The surface covered by this binder is made mostly of loops, with a little strand along one side, and its many acidic side chains are interspersed with small nonpolar patches. It belongs to a Knr4/Smi1-like domain-containing protein from Cellulomonas. All structures here were modelled, and whether a mutation strengthened, weakened or maintained binding was decided by computation, not experiment.

Target sequence: MSTPDVSTEFRRLRAHLERLAPGSATTFNPPATAEELERLDEVLDGRTPPELRELLLVANGQDDPSGVHGMLNHLSFCSVDELIRFHRELAAGNRRTPAPQPSAYRWATWSPDWIPVMTADGDALMIDLDPGESGTAGQVFVRPEDPELDPPLADSLGGYLARANELIEAGEYEADDDVVTIVELY

Starting minibinder, 65 residues: LDFLLEEYREVLKEYMAMKREAFERAQSSSSSSSAEQAARDRARIRQYEREIRELYRMIREARRQ

Predicted starting complex, target first:
């Protein structure tokens, strides 16, 4: 599969949300500022995933405090500040534990190299910068709060968004005014 | 498959309602009894998320057959 342009796929998804889940579509913040992106780079030790930076340059997450207007499924797109807070909370409450190999995952429950993109109370969509022997750097997966990890959903954030758009256009989704849900992508 | 999709829709509605209720409770309180309620709310939300994940797996399997 070709590497989809994440900015293009994100704009396609937002157009779908305007039709299908206007409550979600209206929550996207203005683009992240240079200062916000500098703080993110500092927290992530210069390892901000390029595709995540591209998304944040389009919109600095969603203003969705109740968690019912998520970008996809029940997961809301993190602003820089929300990402930093969540990343720090996970680091404070977790320790890195190796996963048995071979696996798509190097780490069993948490890693500082798992970068949040979307969150809910219990689950987060993550970019994995340090995968296991059978994984791909940049792979996207859902980390549940009680982590029993399913296989990665995509090899990249752009691939994840492209797949979401394909499924929406094929009619393989549920929607109401607040959210689009896609069974295959959770 | 049809009954799995119906169950999924119902569980999702209950989950979203629970999240709205938990958010509203959190906005209106800061006491220690509210912290206990918030912990109970988070636990219930996690339970729904596990049910949703299991329903996703079952629906995907049913579609493959």
């Amino acid at each position: 599969m070709s590497t989809p342009d994440v900015s293009t796929e994100f704009r396609r998804l937002r157009a779908h949300l305007e039709r299908l889940a206007p409550g979600s579509a209206t929550t996207f913040n203005p683009p992240a500022t240079a200062e916000e992106l500098e703080r993110l780079d500092e927290v992530l030790d210069g390892r901000t995933p390029p595709e995540l930076r591209e998304l944040l340059l389009v919109a600095n997450g969603q203003d969705d405090p109740s968690g019912v207007h998520g970008m996809l499924n029940h997961l809301s797109f993190c602003s820089v500040d929300e990402l930093i807070r969540f990343h720090r909370e996970l680091a404070a409450g977790n320790r890195r534990t190796p996963a048995p190999q071979p696996s798509a995952y190097r780490w069993a429950t948490w890693s500082p190299d798992w970068i949040p993109v979307m969150t809910a109370d219990g689950d987060a969509l993550m970019i994995d910068l340090d995968p296991g022997e059978s994984g791909t750097a940049g792979q996207v997966f859902v980390r549940p709060e009680d982590p029993e990890l399913d296989p990665p959903l995509a090899d990249s954030l752009g691939g994840y968004l492209a797949r979401a758009n394909e499924l929406i256009e094929a009619g393989e989704y549920e929607a109401d005014d607040d959210v689009v849900t896609i069974v295959e992508l959770y | 498959l049809d009954f799995l999709l119906e169950e999924y829709r119902e569980v999702l509605k209950e989950y979203m309602a629970m999240k709205r209720e938990a958010f509203e409770r959190a906005q209106s309180s800061s006491s220690s009894s509210s912290a206990e309620q918030a912990a109970r709310d988070r636990a219930r939300i996690r339970q729904y998320e596990r049910e949703i994940r299991e329903l996703y797996r079952m629906i995907r399997e049913a579609r493959r057959q």

The binder met the target with two helices. On the first, Y8 hydrogen-bonded to target T181, R9 paired with target E174, and Y15, M16, K19, R20 and F23 covered target H74 and the loop from P65 to V68. On the second, R46, R50, R53 and R57 formed salt bridges with target E145, D146 and D150, while Y56, I59 and R60 gathered around target V183. Each variant was made from, and compared with, the best design so far, called the parent sequence.

The Y8D/R60Y variant was assessed against the starting design, and its predicted binding was far worse. Binder Y8 had hydrogen-bonded to target T181, and binder R60 to the backbone of target V183. The variant could not be placed reliably, so its contacts are unknown. An aspartate may be unwelcome near target E174, but the two mutations were not separated.

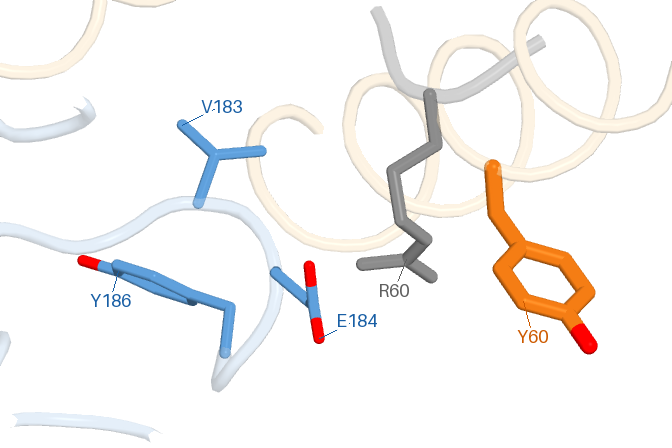
R60Y beside target V183, E184 and Y186, with the old side chain in gray, the new one in orange and target residues in blue. Throughout, dashed lines are the polar contacts of just the one model drawn; the description keeps to bonds found in a majority of the models.

R53Q/R60V was predicted to be a far worse binder than the parent sequence. Binder R53 had lain against target P144 and Y186, hydrogen-bonded to the E148 backbone and paired with D150. No dependable binding geometry emerged. Glutamine lacks arginine's charge and reach, and a valine side chain cannot replace the hydrogen bond from binder R60, so either loss could have mattered.

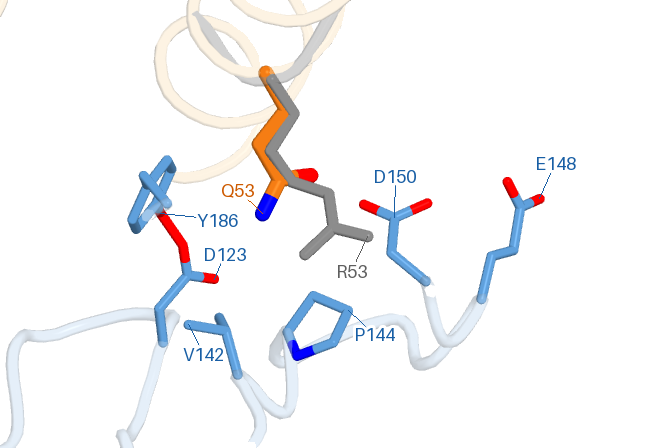
R53Q, with the variant laid onto the parent's pose, among target D123, V142, P144, E148, D150 and Y186.

The computed consequence of L12T/I59N was weakened binding. Binder position 12 only grazed target T181, before and after. Binder I59 had rested on target V183, whereas asparagine made no lasting contact, and the hydrogen bond from binder Y8 also disappeared. Both mutations put polar groups in place of helix-friendly hydrocarbon, which may have cost packing and helix stability.

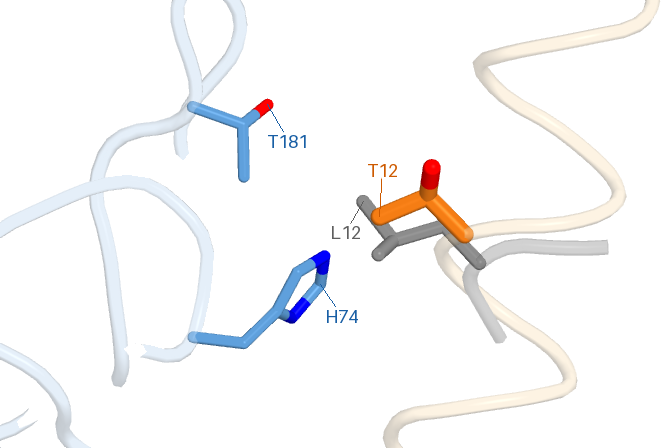
L12T near target H74 and T181.

When L12V/I59K was compared with the parent sequence, its modelled binding was judged worse. Its placement was too uncertain to show what became of binder L12's light touch on target T181. Lysine is plausibly a poor substitute for isoleucine against nonpolar target V183, although position 12 had again changed alongside it.

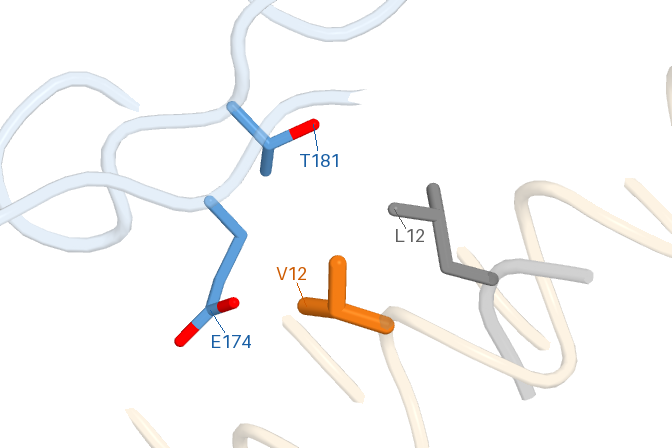
L12V near target E174 and T181.

M16R/K19F was expected to bind less well than the parent sequence. Binder M16 had nestled against target V68 and H74, and binder K19 had touched target G67 and hydrogen-bonded to its backbone. The variant had no trustworthy bound model. Phenylalanine's side chain cannot donate that hydrogen bond, which offers one possible explanation.

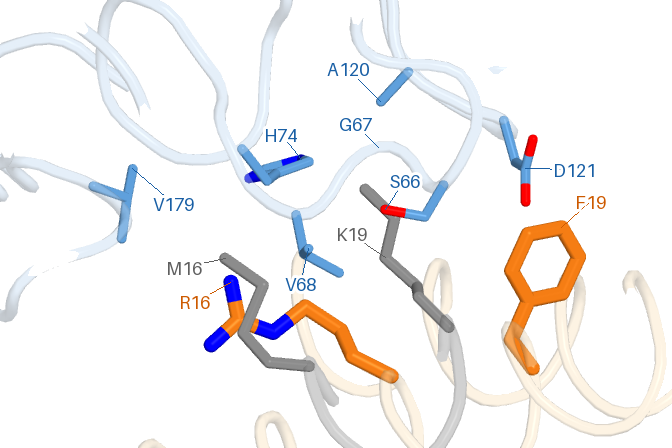
M16R/K19F, laid onto the parent's pose, with target S66, G67, V68, H74, A120, D121 and V179.

For R9K/R60Q, the prediction was greatly weakened binding. The two binder arginines had reached target E174 and the backbone of target V183, respectively. Lysine keeps the charge and glutamine can still donate hydrogen bonds, yet no convincing complex was found. The old contacts do not readily explain so large a loss.

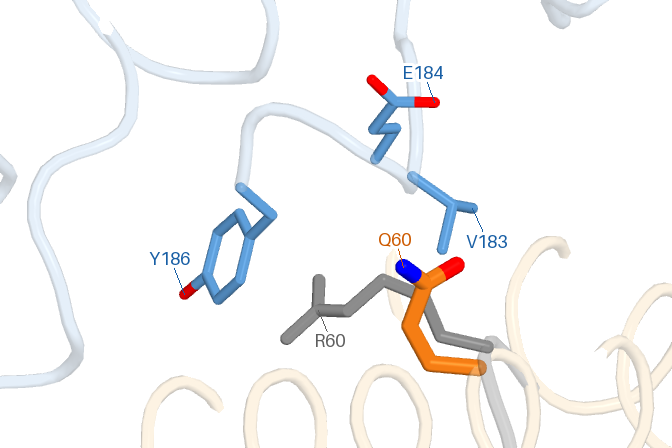
R60Q beside target V183, E184 and Y186.

F23Y/R57E was weighed against the parent sequence, and its computed binding was far worse. Binder F23 had covered target P65 and S66, while binder R57 had formed a salt bridge with target D150. The new contacts could not be established. Glutamate would be expected to repel D150, though the added hydroxyl at binder position 23 may also have contributed.

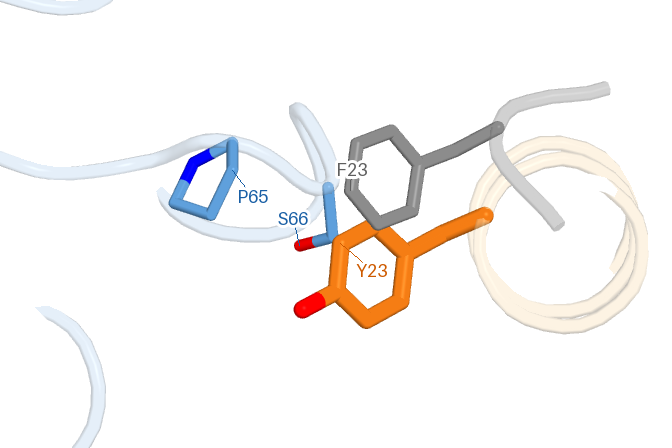
F23Y beside target P65 and S66.

Y15N/I59F was a worse binder than the parent sequence in the prediction. Binder F59 still leaned on target V183, but the small N15 lost the contact that Y15 had made with target H74. Binder K19 also let go of target G67. New contacts with target V179 and E184 evidently did not compensate, suggesting that the ring at position 15 helped seat the first helix.

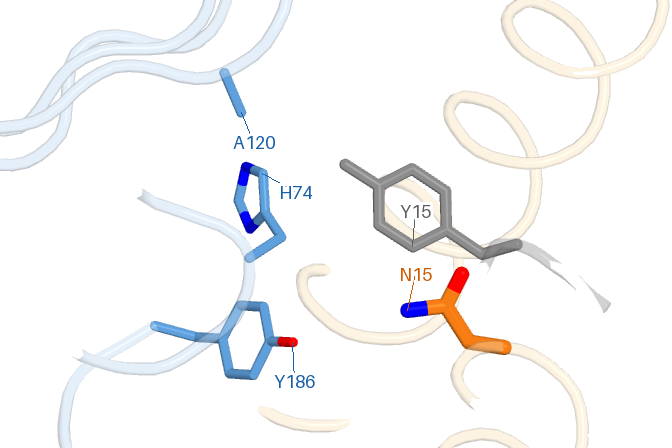
Y15N with target H74, A120 and Y186.

The predicted consequence of Y8L/M58A was strengthened binding, and this variant became the parent sequence. Binder L8 gave up the hydrogen bond to target T181 and only brushed target V183, while position 58 had no stable target contact in either form. Elsewhere, binder R46 and E49 settled against target D121, and binder Y56 gained contact with target T181 while losing its hydrogen bond to N73. The Y8 hydrogen bond was therefore dispensable. The gain may have come indirectly through repacking, and cannot be assigned to one mutation.

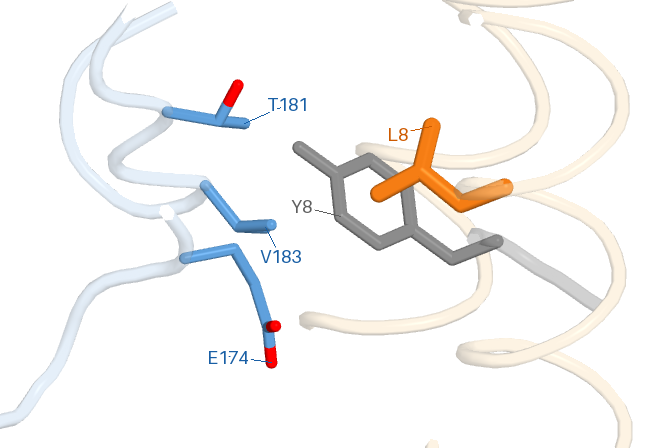
Y8L near target E174, T181 and V183.

F23Y/Y56W was assessed against this new parent, and its modelled binding was far worse. Binder Y56 had fitted among target T181, V183 and Y186, whereas tryptophan met V183 and E184. Binder Y23 touched target S66 and V68 instead of P65 and S66. The binder shifted as a whole, and its M16, K19 and R20 lost packing against target G67 and V68. The larger indole may not have fitted the tyrosine's site, but F23Y had now appeared in two large losses and was also suspect.

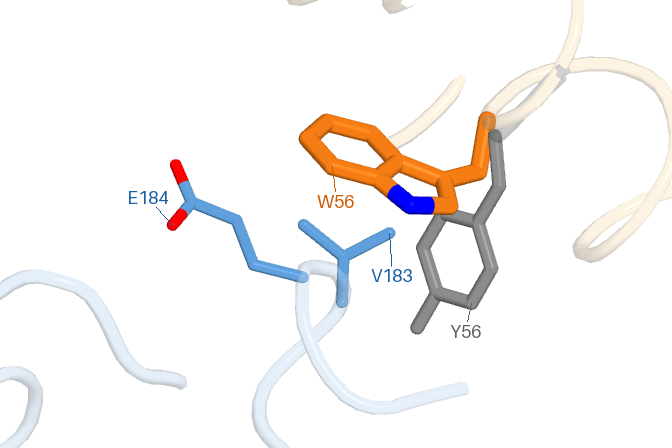
Y56W, with the old binder laid onto the new pose, beside target V183 and E184.

K19E/R50Y was predicted to bind far less well than the parent sequence. Binder K19 had contacted target G67 and V68, and binder R50 had paired with target E145 and D146. The variant's position on the target was unresolved. Removing two positive charges and adding a negative one probably suited this acidic surface poorly, and glutamate cannot stand in for lysine as a hydrogen-bond donor.

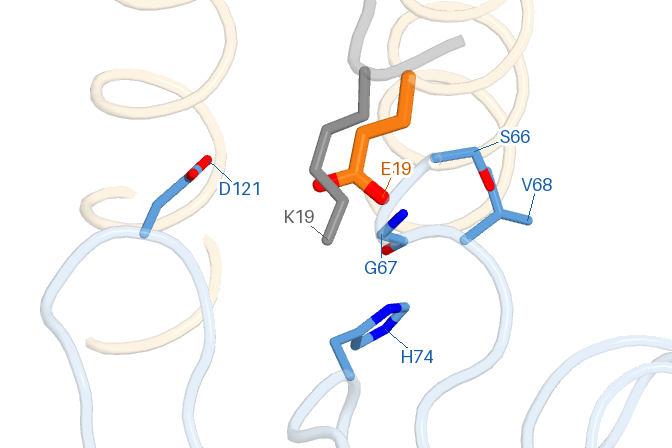
K19E with target S66, G67, V68, H74 and D121.

L5W/M16K strengthened computed binding, and both mutations were carried forward. Binder L5 had made no regular contact, but tryptophan spread across target E174, T181 and V183. Binder K16 kept methionine's contact with target V68, gave up H74, and added salt bridges to target D176 and D178. Lysine suits such a spot because its hydrocarbon stem can pack while its tip reaches carboxylates. Binder I52 and Y56 also picked up contacts with target H74. Either mutation, or both, could account for the gain.

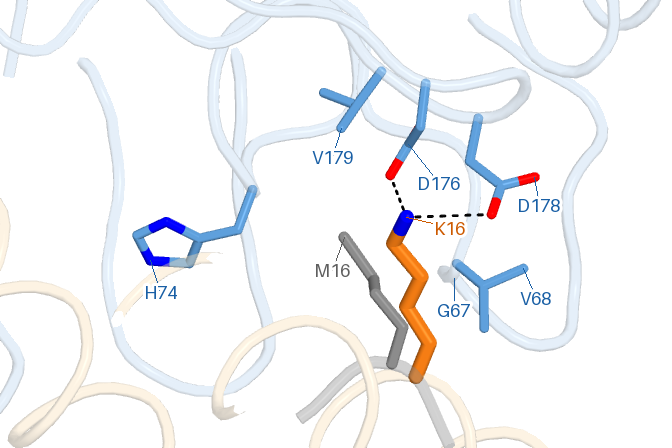
M16K among target G67, V68, H74, D176, D178 and V179.

F23L/R46M was compared with the updated parent, and its predicted binding was about equivalent, so it was not adopted. Binder L23 covered target P65 and S66 as phenylalanine had. Binder M46 lost arginine's salt bridges to target D121 and E145 but still lay against both, while binder K19 gained a salt bridge to D121. Retained packing and that new pairing may have offset the lost charge.

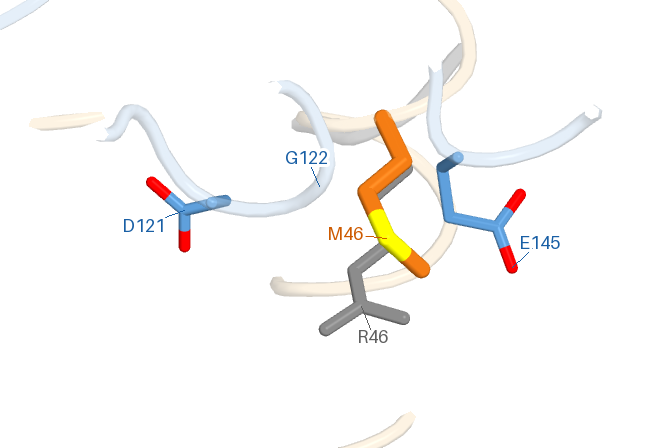
R46M beside target D121, G122 and E145.

K19R/R57L was modelled as about as good a binder as the parent sequence, which stayed in place. Binder R19 hydrogen-bonded to the backbone of target S66 instead of G67. Binder L57 lost the salt bridge to target D150, while binder R42 gained bridges to target E89 and D121. A neutral residue at position 57 was thus tolerated here, perhaps helped by those new pairings.

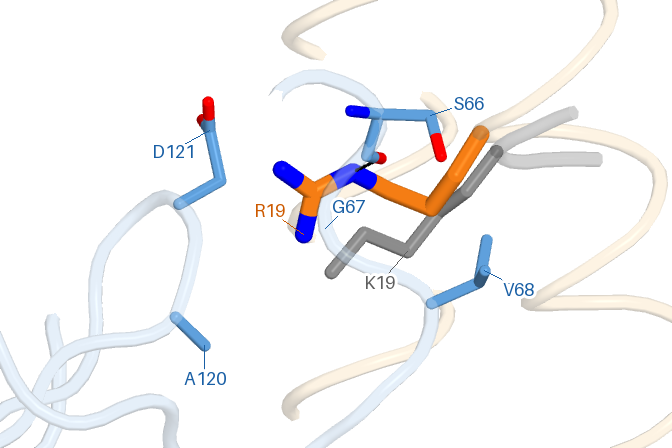
K19R with target S66, G67, V68, A120 and D121.

The expected consequence of K16F/F23R was roughly preserved binding, and the parent was retained. Binder F16 traded lysine's salt bridges for packing against target V68, H69, H74 and V179. Binder R23 stayed on target P65 and hydrogen-bonded to the backbone of target D64. Both sites seem to offer nonpolar and polar partners, although opposing effects could also have cancelled.

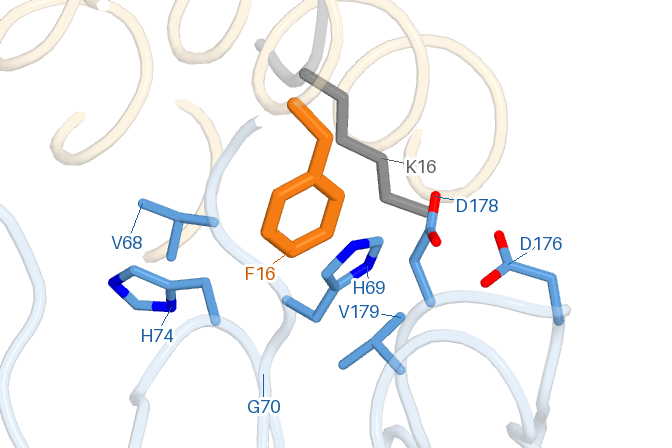
K16F among target V68, H69, G70, H74, D176, D178 and V179.

R60S/R63Y was set against the parent sequence, and its computed binding was worse. In this parent, binder R60 paired with target D150, lay along target V183 and E184, and hydrogen-bonded to the target backbone. Serine scarcely reached that surface. Binder R63 had bridged to target E172 and E184, whereas tyrosine found no consistent partner. The end of the helix thus lost both packing and charge pairing, a likely reason for the decline.

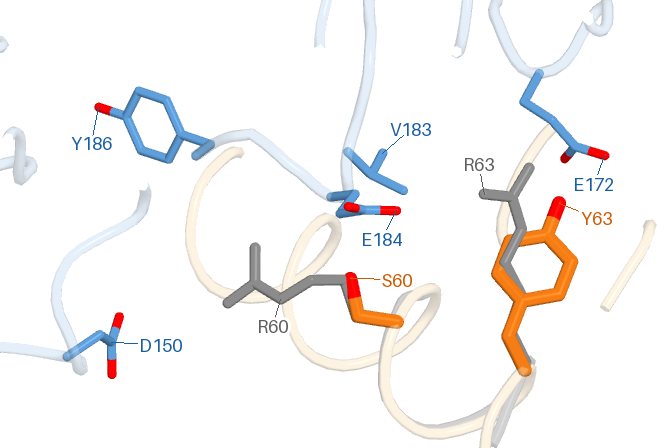
R60S/R63Y with target D150, E172, V183, E184 and Y186.

R60Y/R63K was predicted to be a better binder than the parent sequence and replaced it. Binder Y60 lost arginine's polar bonds but still covered target V183 and E184, and binder K63 kept the salt bridges to target E172 and E184. A ring may cover this patch with less loss of flexibility, though the contacts do not clearly explain the gain. R60Y had also been part of Y8D/R60Y, which points to Y8D as the likelier problem there, with the caveat that the surrounding sequence had since changed.

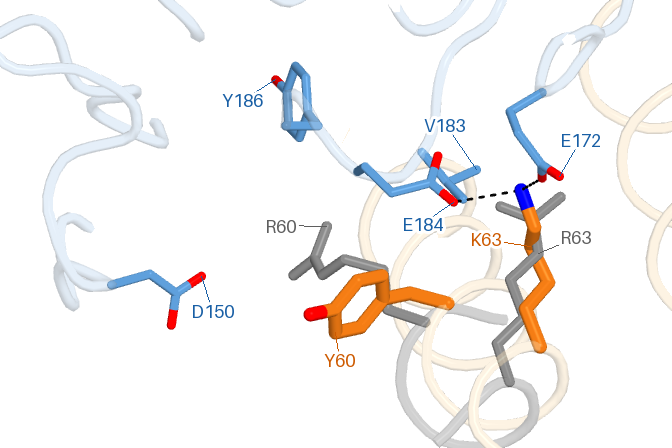
R60Y/R63K with target D150, E172, V183, E184 and Y186.

The modelled consequence of R9Y/K63N was greatly weakened binding. Binder R9 had paired with target E174, and binder K63 with target E172 and E184. Neither replacement held on to the target, and binder R50 also lost its bridge to target E145. These charge pairs probably mattered, though their separate contributions are unknown.

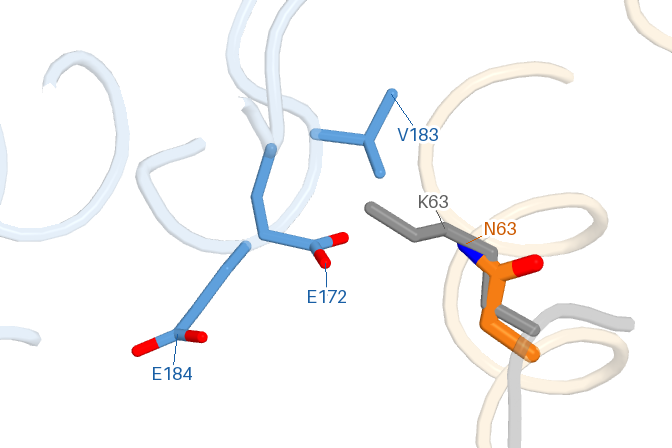
K63N beside target E172, V183 and E184.

The best design overall carried L5W/Y8L/M16K/M58A/R60Y/R63K. Its predicted binding was far better than that of the starting design, and its interface was modelled with confidence.

Final sequence: LDFLWEELREVLKEYKAMKREAFERAQSSSSSSSAEQAARDRARIRQYEREIRELYRAIYEAKRQ

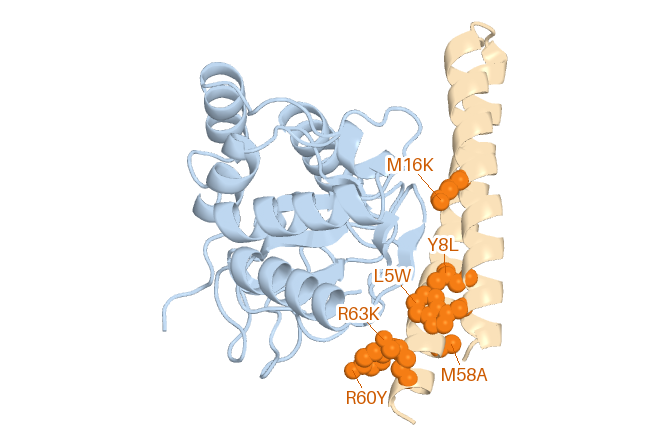
The whole final complex, with the target in pale blue, the binder in pale orange and side chains that differ from the start as orange spheres.

The predictions favor a binder that covers this target's nonpolar patches and meets the surrounding carboxylates with positive charges. Because mutations came in pairs, the preferences at single positions are inferences. Around target T181 and V183, the favored binder residues were tryptophan at 5, tyrosine at 56 and 60, and isoleucine at 59, with leucine nearby at 8. Binder Y15, I52 and Y56 covered target H74. Basic residues suited binder positions 9, 50, 53 and 63, facing target E174, E145, D123 and the E172 and E184 pair, respectively. Position 19 suited lysine or arginine, able to hydrogen-bond to the target loop's backbone.

Other binder positions allowed more freedom: lysine or phenylalanine at 16, phenylalanine, leucine or arginine at 23, arginine or methionine at 46, and arginine or leucine at 57. The predictions argue against acidic residues at 8, 19 or 57, small or polar replacements for the packing residues at 15 and 59, serine, valine or glutamine at 60, and removing the charges at 9 and 63. They also advise caution with tyrosine at 23 and tryptophan at 56.